# Designing a minibinder against uroporphyrinogen-III synthase

The starting design was an 87-residue helical minibinder that laid its fourth and fifth helices against uroporphyrinogen-III synthase from Paracoccaceae. All structures and binding effects described here were predicted by computation, not measured.

Target: MDDEGATILMTRPADRSAAFLSLCETRAGRRLPAVVSPIIEIRDEGDLPDLARYRTIILTSASAVERLAREGQLVGRAVAAVGDRTAAEARAAGADAVALGDTVEDFLQNTSWVAPPAIHCRGIHARGDLAARLSEQGISCDEAVIYDQIGRPLSAAARGLLTGSGRVVLPVFSPRSARLIAEFGGITAPLSVVAMSDAVAEAWNGPGTVQIAREPTADAMSEAVLASL

Starting design: MRRFRFFDDPAFRRLYRENPDLFDFIYDSFENGNFSGEAIFELRRFFRERLSDSAYQDFISKFFKAYRRKDLELMYRILARFLRLLA

Structure prediction before any mutation:
């Protein structure tokens, strides 16, 4: 085999792909061949509701934080977040933000920290019924869809990689991304899929081998990616 | 009750006089072994208004962590420490 190296195909947004590749290169101690082809674009969706009516804004994604911050809605606001990154970004935008858990299930164990009335500002494809579950606990909570995740086609470079003969390592971070990439029906390259979780692996209907990171973190993903090279 | 004698410390007398409802929430919460959502909201509002941003974030991080662990004694020590900054 004339080419023994693998190429990493990154499908996250450009900034997150660069950050993950930097983590991998630091861990490897060298530059790694990579193609970046983002397959999801975040777009604003709908008009923002009147947030002043609520004591707590609930955010489950940094995408919601980005829109709310851009529209000047977070300064001085109480934010209850799922995930440390979402809380940190809300805090950087001037909010009083606390991450009440790493998952929705963890969040729901700490709902005394949600002062009603609350609103969950979410994406179209958000999972779970967080607002309804809070309301069932007696915590008044509305919801509003404020962003969408729009699929994008693979780039010519990414298609060339997947239709070629060189080894490809494909880290996948969400079930939506797994489904979108697998819809590309021309994959002939030897493919090693690194799934962030069981849910991601279950969503992959494409070819290749699949391994699951030990835990759903960037560090564990980078370990698995490097082990596949 | 004796473990939570905020009111016996002269450093806290002024804070109690100025904020009787808050200190009643604190007292009731420790007596009952539970912090209600209203008590947490009032504590956050009280400290946010009076602490620097960095001190407030330090308080919130430590207090939430102790709350999740159900560690009432640690919650008391954290509250007492941050109240002393204001005394």
């Amino acid at each position: 085999m004339d080419d023994e190296g693998a190429t990493i195909l990154m499908t996250r947004p450009a900034d997150r792909s660069a950050a993950f590749l930097s983590l991998c290169e630091t861990r490897a101690g060298r530059r790694l061949p990579a193609v970046v082809s983002p397959i999801i674009e975040i777009r604003d969706e709908g008009d923002l509701p009147d947030l002043a009516r609520y004591r707590t804004i609930i955010l489950t994604s940094a995408s919601a934080v980005e829109r709310l911050a851009r529209e000047g809605q977070l300064v001085g606001r109480a934010v209850a977040a799922v995930g440390d990154r979402t809380a940190a970004e809300a805090r950087a935008a001037g909010a009083d933000a606390v991450a009440l858990g790493d998952t929705v299930e963890d969040f729901l164990q700490n709902t005394s920290w949600v002062a009603p009335p609350a609103i969950h500002c979410r994406g179209i494809h958000a999972r779970g019924d967080l607002a309804a579950r809070l309301s069932e606990q007696g915590i008044s909570c509305d919801e509003a869809v404020i962003y969408d995740q729009i699929g994008r086609p693979l780039s010519a470079a990414a298609r060339g990689l997947l239709t070629g003969s060189g080894r490809v390592v494909l880290p996948v971070f969400s079930p939506r991304s797994a489904r979108l990439i697998a819809e590309f029906g021309g994959i002939t390259a030897p493919l090693s899929v690194v799934a962030m979780s069981d849910a991601v692996a279950e969503a992959w209907n494409g070819p290749g081998t699949v391994q699951i990171a030990r835990e759903p973190t960037a560090d564990a993903m980078s370990e698995a990616v490097l082990a596949s090279l | 009750m004796r473990r939570f004698r905020f009111f016996d410390d002269p450093a806290f007398r002024r804070l109690y006089r100025e904020n009787p409802d808050l200190f009643d929430f604190i007292y009731d919460s420790f007596e009952n072994g539970n912090f209600s959502g209203e008590a947490i909201f009032e504590l956050r509002r009280f400290f946010r208004e009076r602490l620097s941003d960095s001190a407030y974030q330090d308080f919130i991080s430590k207090f939430f962590k102790a709350y999740r662990r159900k560690d009432l004694e640690l919650m008391y020590r954290i509250l007492a420490r941050f109240l002393r900054l204001l005394a």

Binder residues Ile40, Arg44, Ile60, Phe63, Phe64 and Tyr67 gathered around Trp113, on a target loop. Phe41 rested against the target's Arg55 and Ala115, while Arg44, Arg48 and Tyr56 met Asp96 on a target strand. Each round mutated the current lead, initially this design, and was compared with it.

## The Trp113 loop and the Asp96 strand

Round 1 tried Phe64→Leu, and predicted affinity stayed about level. Phenylalanine had packed against the target's Val98, Leu100, Asn110 and Trp113. Leucine kept only Leu100 and Trp113, while binder Arg44 picked up Val98. A smaller hydrophobic side chain seemed adequate, but the lead kept Phe64.

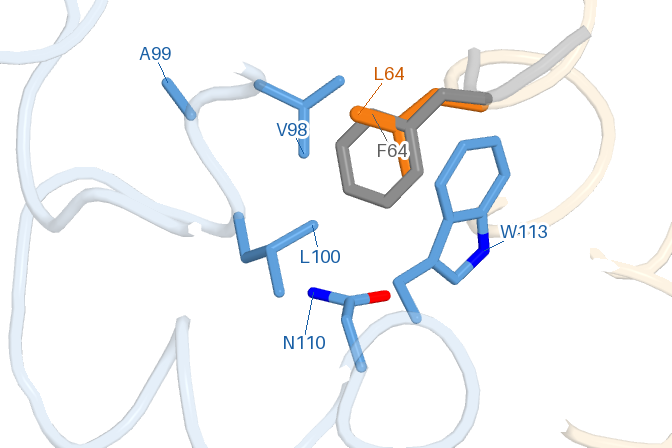
Phe64→Leu near Val98, Leu100, Asn110 and Trp113, with the old side chain gray, the new one orange and target residues blue. Only one of the repeated predictions is pictured each time, with dashes for its possible hydrogen bonds; the text counts only contacts that most of the models share.

In round 2, Arg48→Asn lowered predicted affinity. Arginine had lain against target Asp96, which the shorter, neutral asparagine hardly reached. Losing that contact and a positive charge near the carboxylate may have been the cost in this background.

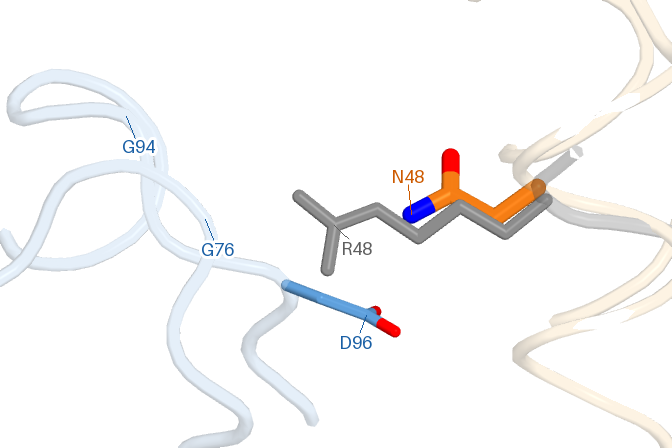
Arg48→Asn near target Gly76, Gly94 and Asp96.

Round 3 combined Tyr56→Met, Ile60→Val and Tyr67→Pro, and scored far below the current lead. The variant could not be placed reliably on the target. The tyrosines had hydrogen-bonded to target Asp96 and Ser112 respectively, and Ile60 had covered Val98 and Trp113. Both hydroxyls were gone and proline may have disrupted helix 5, but the effects could not be separated.

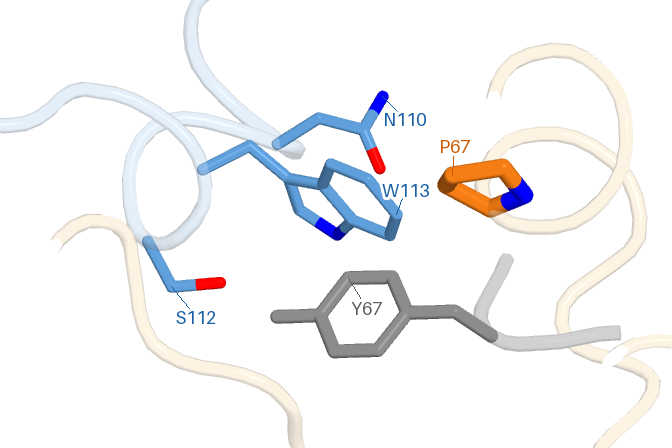
Tyr67→Pro beside target Asn110, Ser112 and Trp113.

With Glu38→Asn, Arg48→Asn and Tyr67→Val in round 4, predicted affinity rose. Asn38 hydrogen-bonded to target Arg55, which the glutamate had only grazed. Val67 stayed against Trp113 without the tyrosine's bond to Ser112, and Asn48 again hardly reached Asp96.

Elsewhere, binder Glu42 formed a salt bridge with Arg55, Phe41 reached target Ala78 and Phe35 met Trp113. Packing was lost between Ile40 and Ser112, Arg44 and Trp113, and Phe64 and Asn110. Better engagement of Arg55 was a plausible reason for the gain, though no single mutation could be credited. All three were carried forward, including Asn48, which had been unfavorable alone.

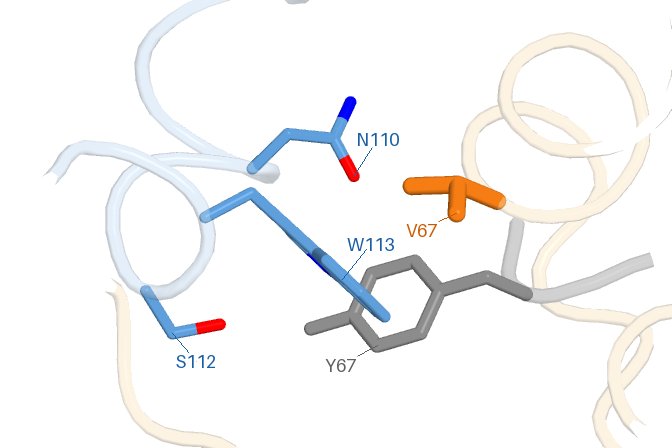
Tyr67→Val beside target Asn110, Ser112 and Trp113.

## The target-facing side of helix 5

Round 5, Gln57→Asn, scored below the current lead. Gln57 had hydrogen-bonded to target Arg91 in the starting design, but in this lead it only brushed that residue, as did asparagine. The contacts did not explain the drop.

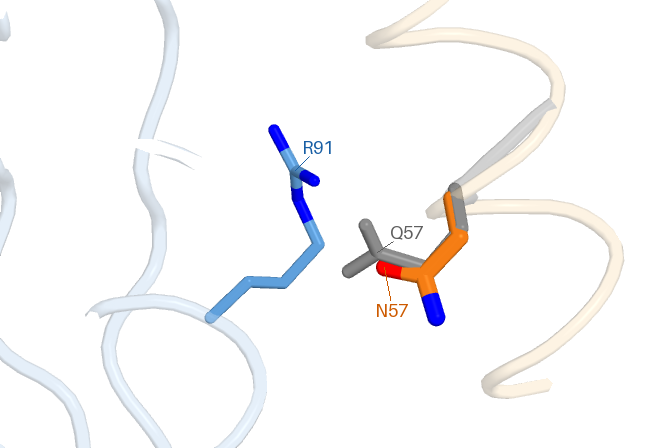
Gln57→Asn near target Arg91.

Round 6 introduced Val67→Ser, and predicted affinity went up. Serine kept valine's packing against target Trp113 and added a hydrogen bond to it, suggesting that a small polar group suited this edge of the site. Binder Arg44 regained Trp113, and Phe64 and Arg68 packed against target Asn110. In exchange, Phe35 left Trp113, and Arg68 gave up a salt bridge to target Asp84 and contact with Ala99. This variant became the current lead.

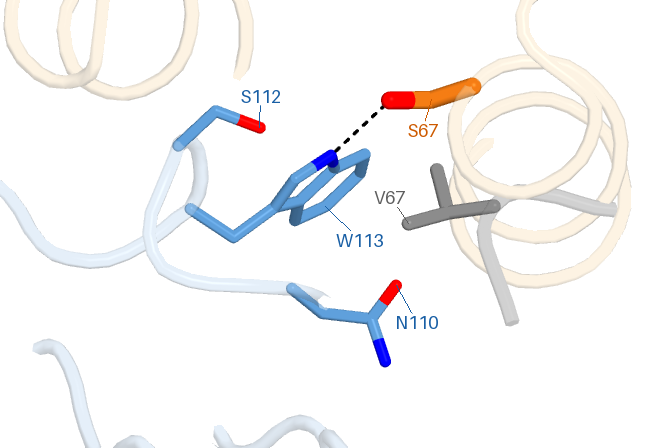
Val67→Ser beside target Asn110, Ser112 and Trp113.

Tyr56→Ala, in round 7, sent predicted affinity sharply down. Tyrosine had both packed against target Asp96 and hydrogen-bonded to it, whereas alanine made no lasting target contact. Binder Asn48 gained a hydrogen bond to Asp96, apparently a poor substitute, and Arg68 lost Asn110. This single mutation suggested that tyrosine's reach and hydroxyl mattered greatly, without showing which counted more.

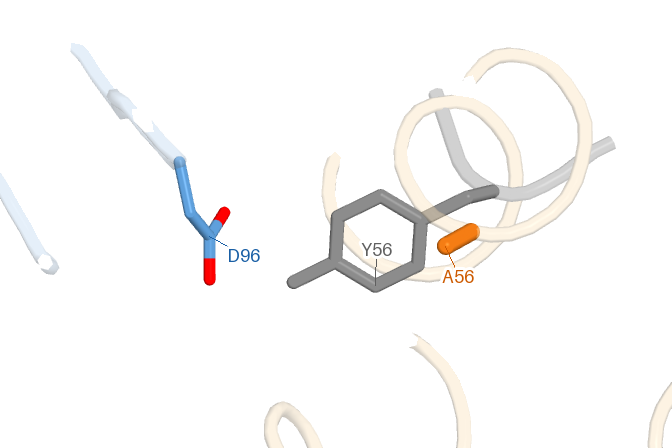
Tyr56→Ala near target Asp96.

## The hydrophobic center and its rim

Round 8 brought together Ile40→Ser, Phe41→Tyr and Phe64→Gln, and predicted affinity fell steeply. No dependable binding arrangement emerged. The original side chains had covered target Trp113, the Arg55/Ala78/Ala115 patch and the Val98/Leu100 surface respectively. Each replacement added polarity, which probably suited these largely nonpolar contacts poorly.

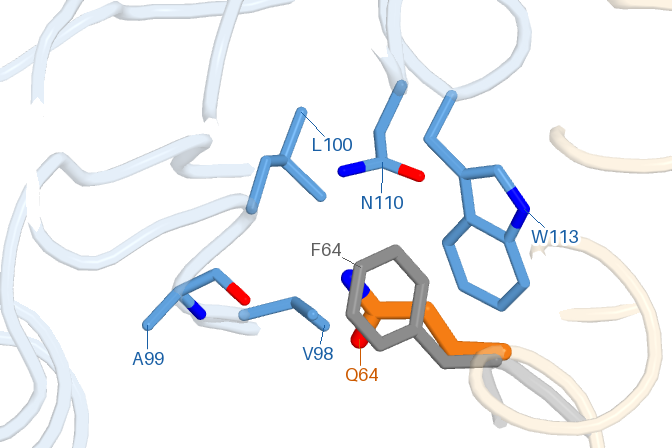
Phe64→Gln, overlaid on the earlier design's pose, near target Val98, Leu100, Asn110 and Trp113.

In round 9, Ile40→Leu, Ser67→Arg and Arg68→Met scored far below the current lead, with the binder's placement uncertain. Ile40 and Ser67 had both touched target Trp113, and Arg68 had rested on Asn110. Losing the serine hydroxyl or changing the fit around the tryptophan could have contributed. Bulk at 67 was not an obvious explanation by itself, since tyrosine had fitted there initially.

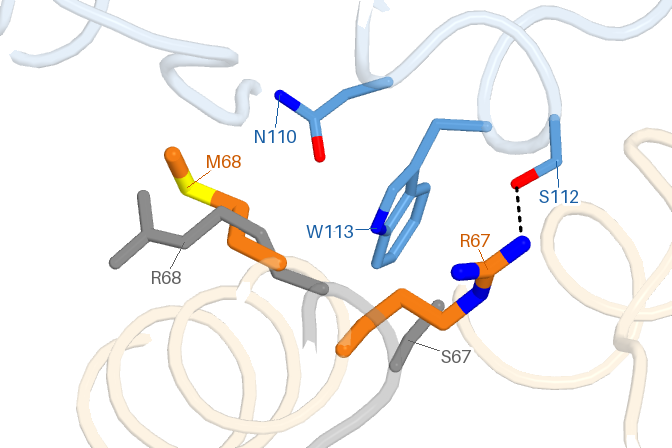
Ser67→Arg and Arg68→Met near target Asn110, Ser112 and Trp113.

Phe41→Gly, Gln57→Glu and Phe64→Tyr followed in round 10, with a large fall in predicted affinity. The model settled on no convincing complex. Glycine removed the ring that had covered target Arg55, Ala78 and Ala115, and tyrosine added a hydroxyl to the ring beside Val98 and Leu100. Gln57 was hydrogen-bonded to target Arg91 in this lead, so glutamate might have paired with it, but any benefit was hidden.

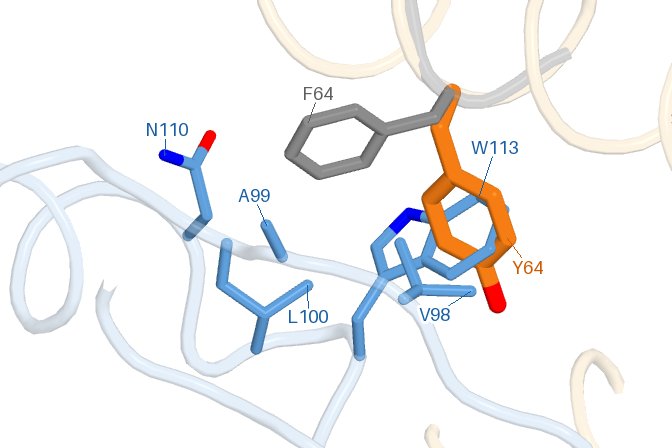
Phe64→Tyr, superimposed on the earlier design's pose, near target Val98, Leu100, Asn110 and Trp113.

Round 11 tested Ile40→Pro, Phe41→Leu and Ile60→Leu, which also scored far below the current lead. The docking was unreliable. Both isoleucines had packed against target Trp113, and Phe41 against the patch around Ala115. The replacements were nonpolar, so altered shape or a proline distorting helix 4 seemed a likelier cause than polarity.

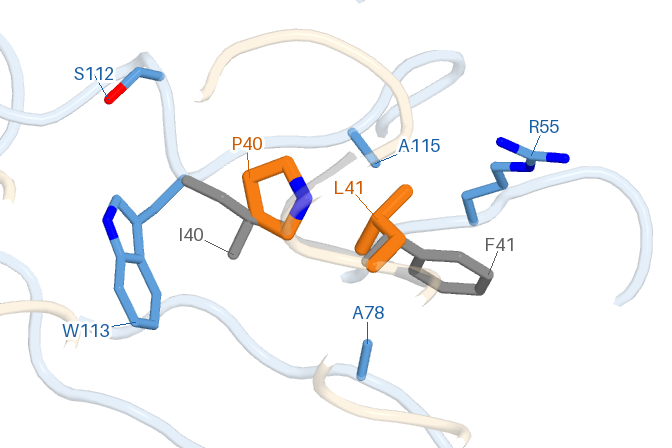
Phe41→Leu and Ile40→Pro, placed on the earlier design's pose, near target Arg55, Ala78, Ser112, Trp113 and Ala115.

## Helices 2 and 3

Asp21→Glu left predicted affinity essentially unchanged in round 12. Neither acidic side chain, on binder helix 3, made steady contact with the target. Binder Phe64 lost its contact with Val98, to no apparent effect, and the lead kept Asp21.

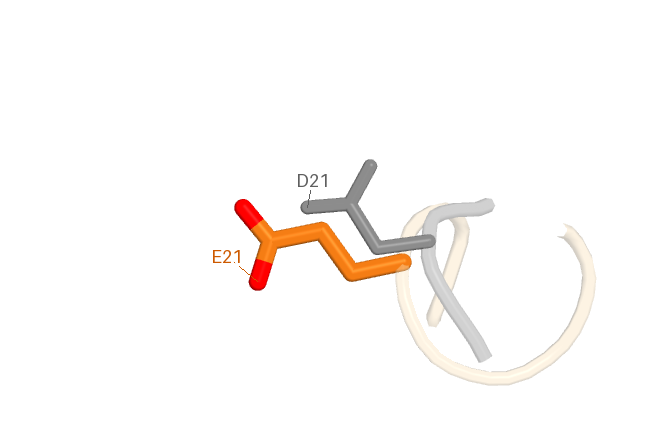
Asp21→Glu, with no target residue close enough to draw.

In round 13, Arg14→Glu scored about even with the current lead. This reversed a charge on binder helix 2, but neither residue engaged the target, which probably explained the indifference. The mutation was not retained.

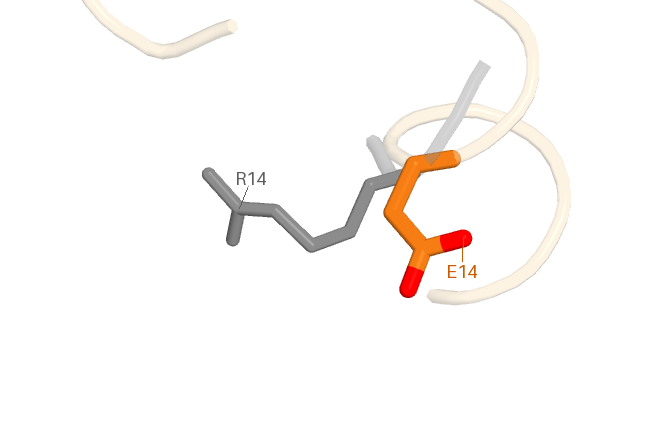
Arg14→Glu, with no target residue near enough to show.

## Helix 4 and its neighbors

Round 14 made Ser36→Tyr, Gly37→Phe and Phe41→Ser, and predicted affinity dropped a long way. Tyr36, like the serine before it, only skimmed target Ser112. Phe37 preserved glycine's backbone hydrogen bond with Ser112 and added packing on target Ala115 and Pro116. Ser41, however, lost Ala78 and scarcely touched Arg55 and Ala115. The new ring at 37 seemingly could not replace the one at 41, although neither change was tested alone.

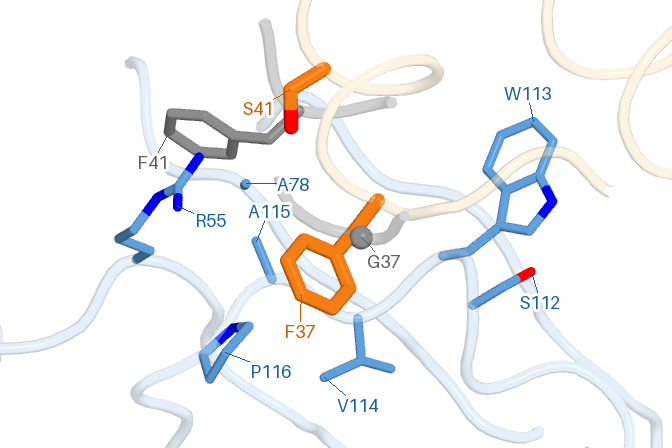
Gly37→Phe and Phe41→Ser near target Arg55, Ala78 and residues Ser112 through Pro116.

For round 15, Phe41→Leu, Phe63→Asn and Ser67→Glu gave a score far below the current lead's. No trustworthy complex was obtained. Phe63 and Ser67 had both lain against target Trp113, so an amide and a carboxylate may have left its ring poorly covered. Leucine also offered less surface to the patch Phe41 had occupied.

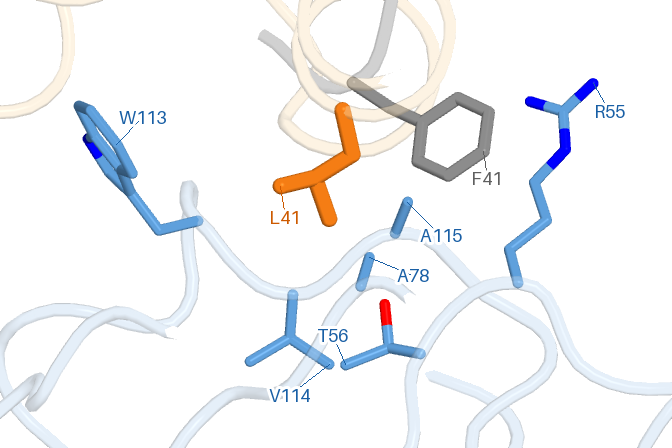
Phe41→Leu, overlaid on the earlier design's pose, near target Arg55, Ala78, Trp113 and Ala115.

Round 16 tried Ile40→Leu, Phe41→Gln and Arg44→Phe, and predicted affinity fell heavily. The binder's position was again unresolved. Arg44 had formed a salt bridge with target Asp96, hydrogen-bonded to its backbone and packed against Trp113. Phenylalanine could supply neither polar interaction, while the other mutations altered the neighboring hydrophobic contacts. Any of these could have contributed.

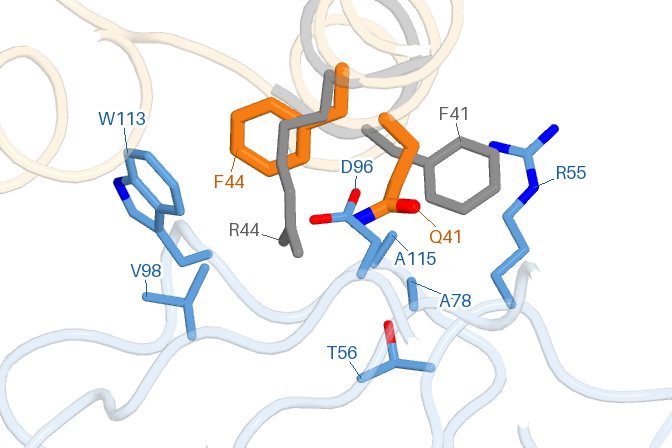
Arg44→Phe and Phe41→Gln, superimposed on the earlier design's pose, near target Arg55, Ala78, Asp96, Val98, Trp113 and Ala115.

## What the target asks of a binder

The best design was the one from round 6, carrying Glu38→Asn, Arg48→Asn and Tyr67→Ser. It scored above the start, and its interface was predicted with confidence.

Final design: MRRFRFFDDPAFRRLYRENPDLFDFIYDSFENGNFSGNAIFELRRFFNERLSDSAYQDFISKFFKASRRKDLELMYRILARFLRLLA

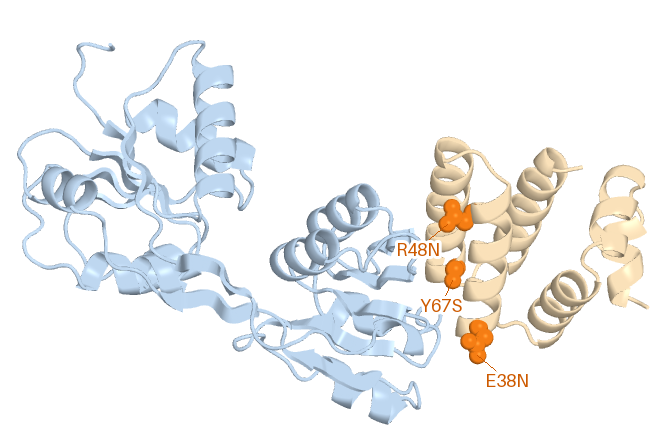
The whole final complex, with the target pale blue, the binder pale orange and side chains that differ from the start as orange spheres.

The predictions favored a hydrophobic cradle for target Trp113, built from binder Ile40, Ile60, Phe63 and Phe64, with leucine tolerated at 64. At its edge, a small hydrogen-bonding serine at 67 was preferred to valine. Phe41 covered the neighboring Arg55/Ala78/Ala115 patch. Every variant that replaced it fell far in predicted affinity, though each carried other mutations too.

Around that center, the models favored matched polar partners: Tyr56 and Arg44 for target Asp96, Asn38 and Glu42 for Arg55, and Gln57 for Arg91, with the backbone of Gly37 bonded to Ser112. Tyr56 had the strongest support from a single mutation.

The predictions argued against shortening the side chains at 56 or 57 and, less directly, against polar residues in the cradle or prolines in the contacting helices. The distant changes at 14 and 21 brought no predicted benefit.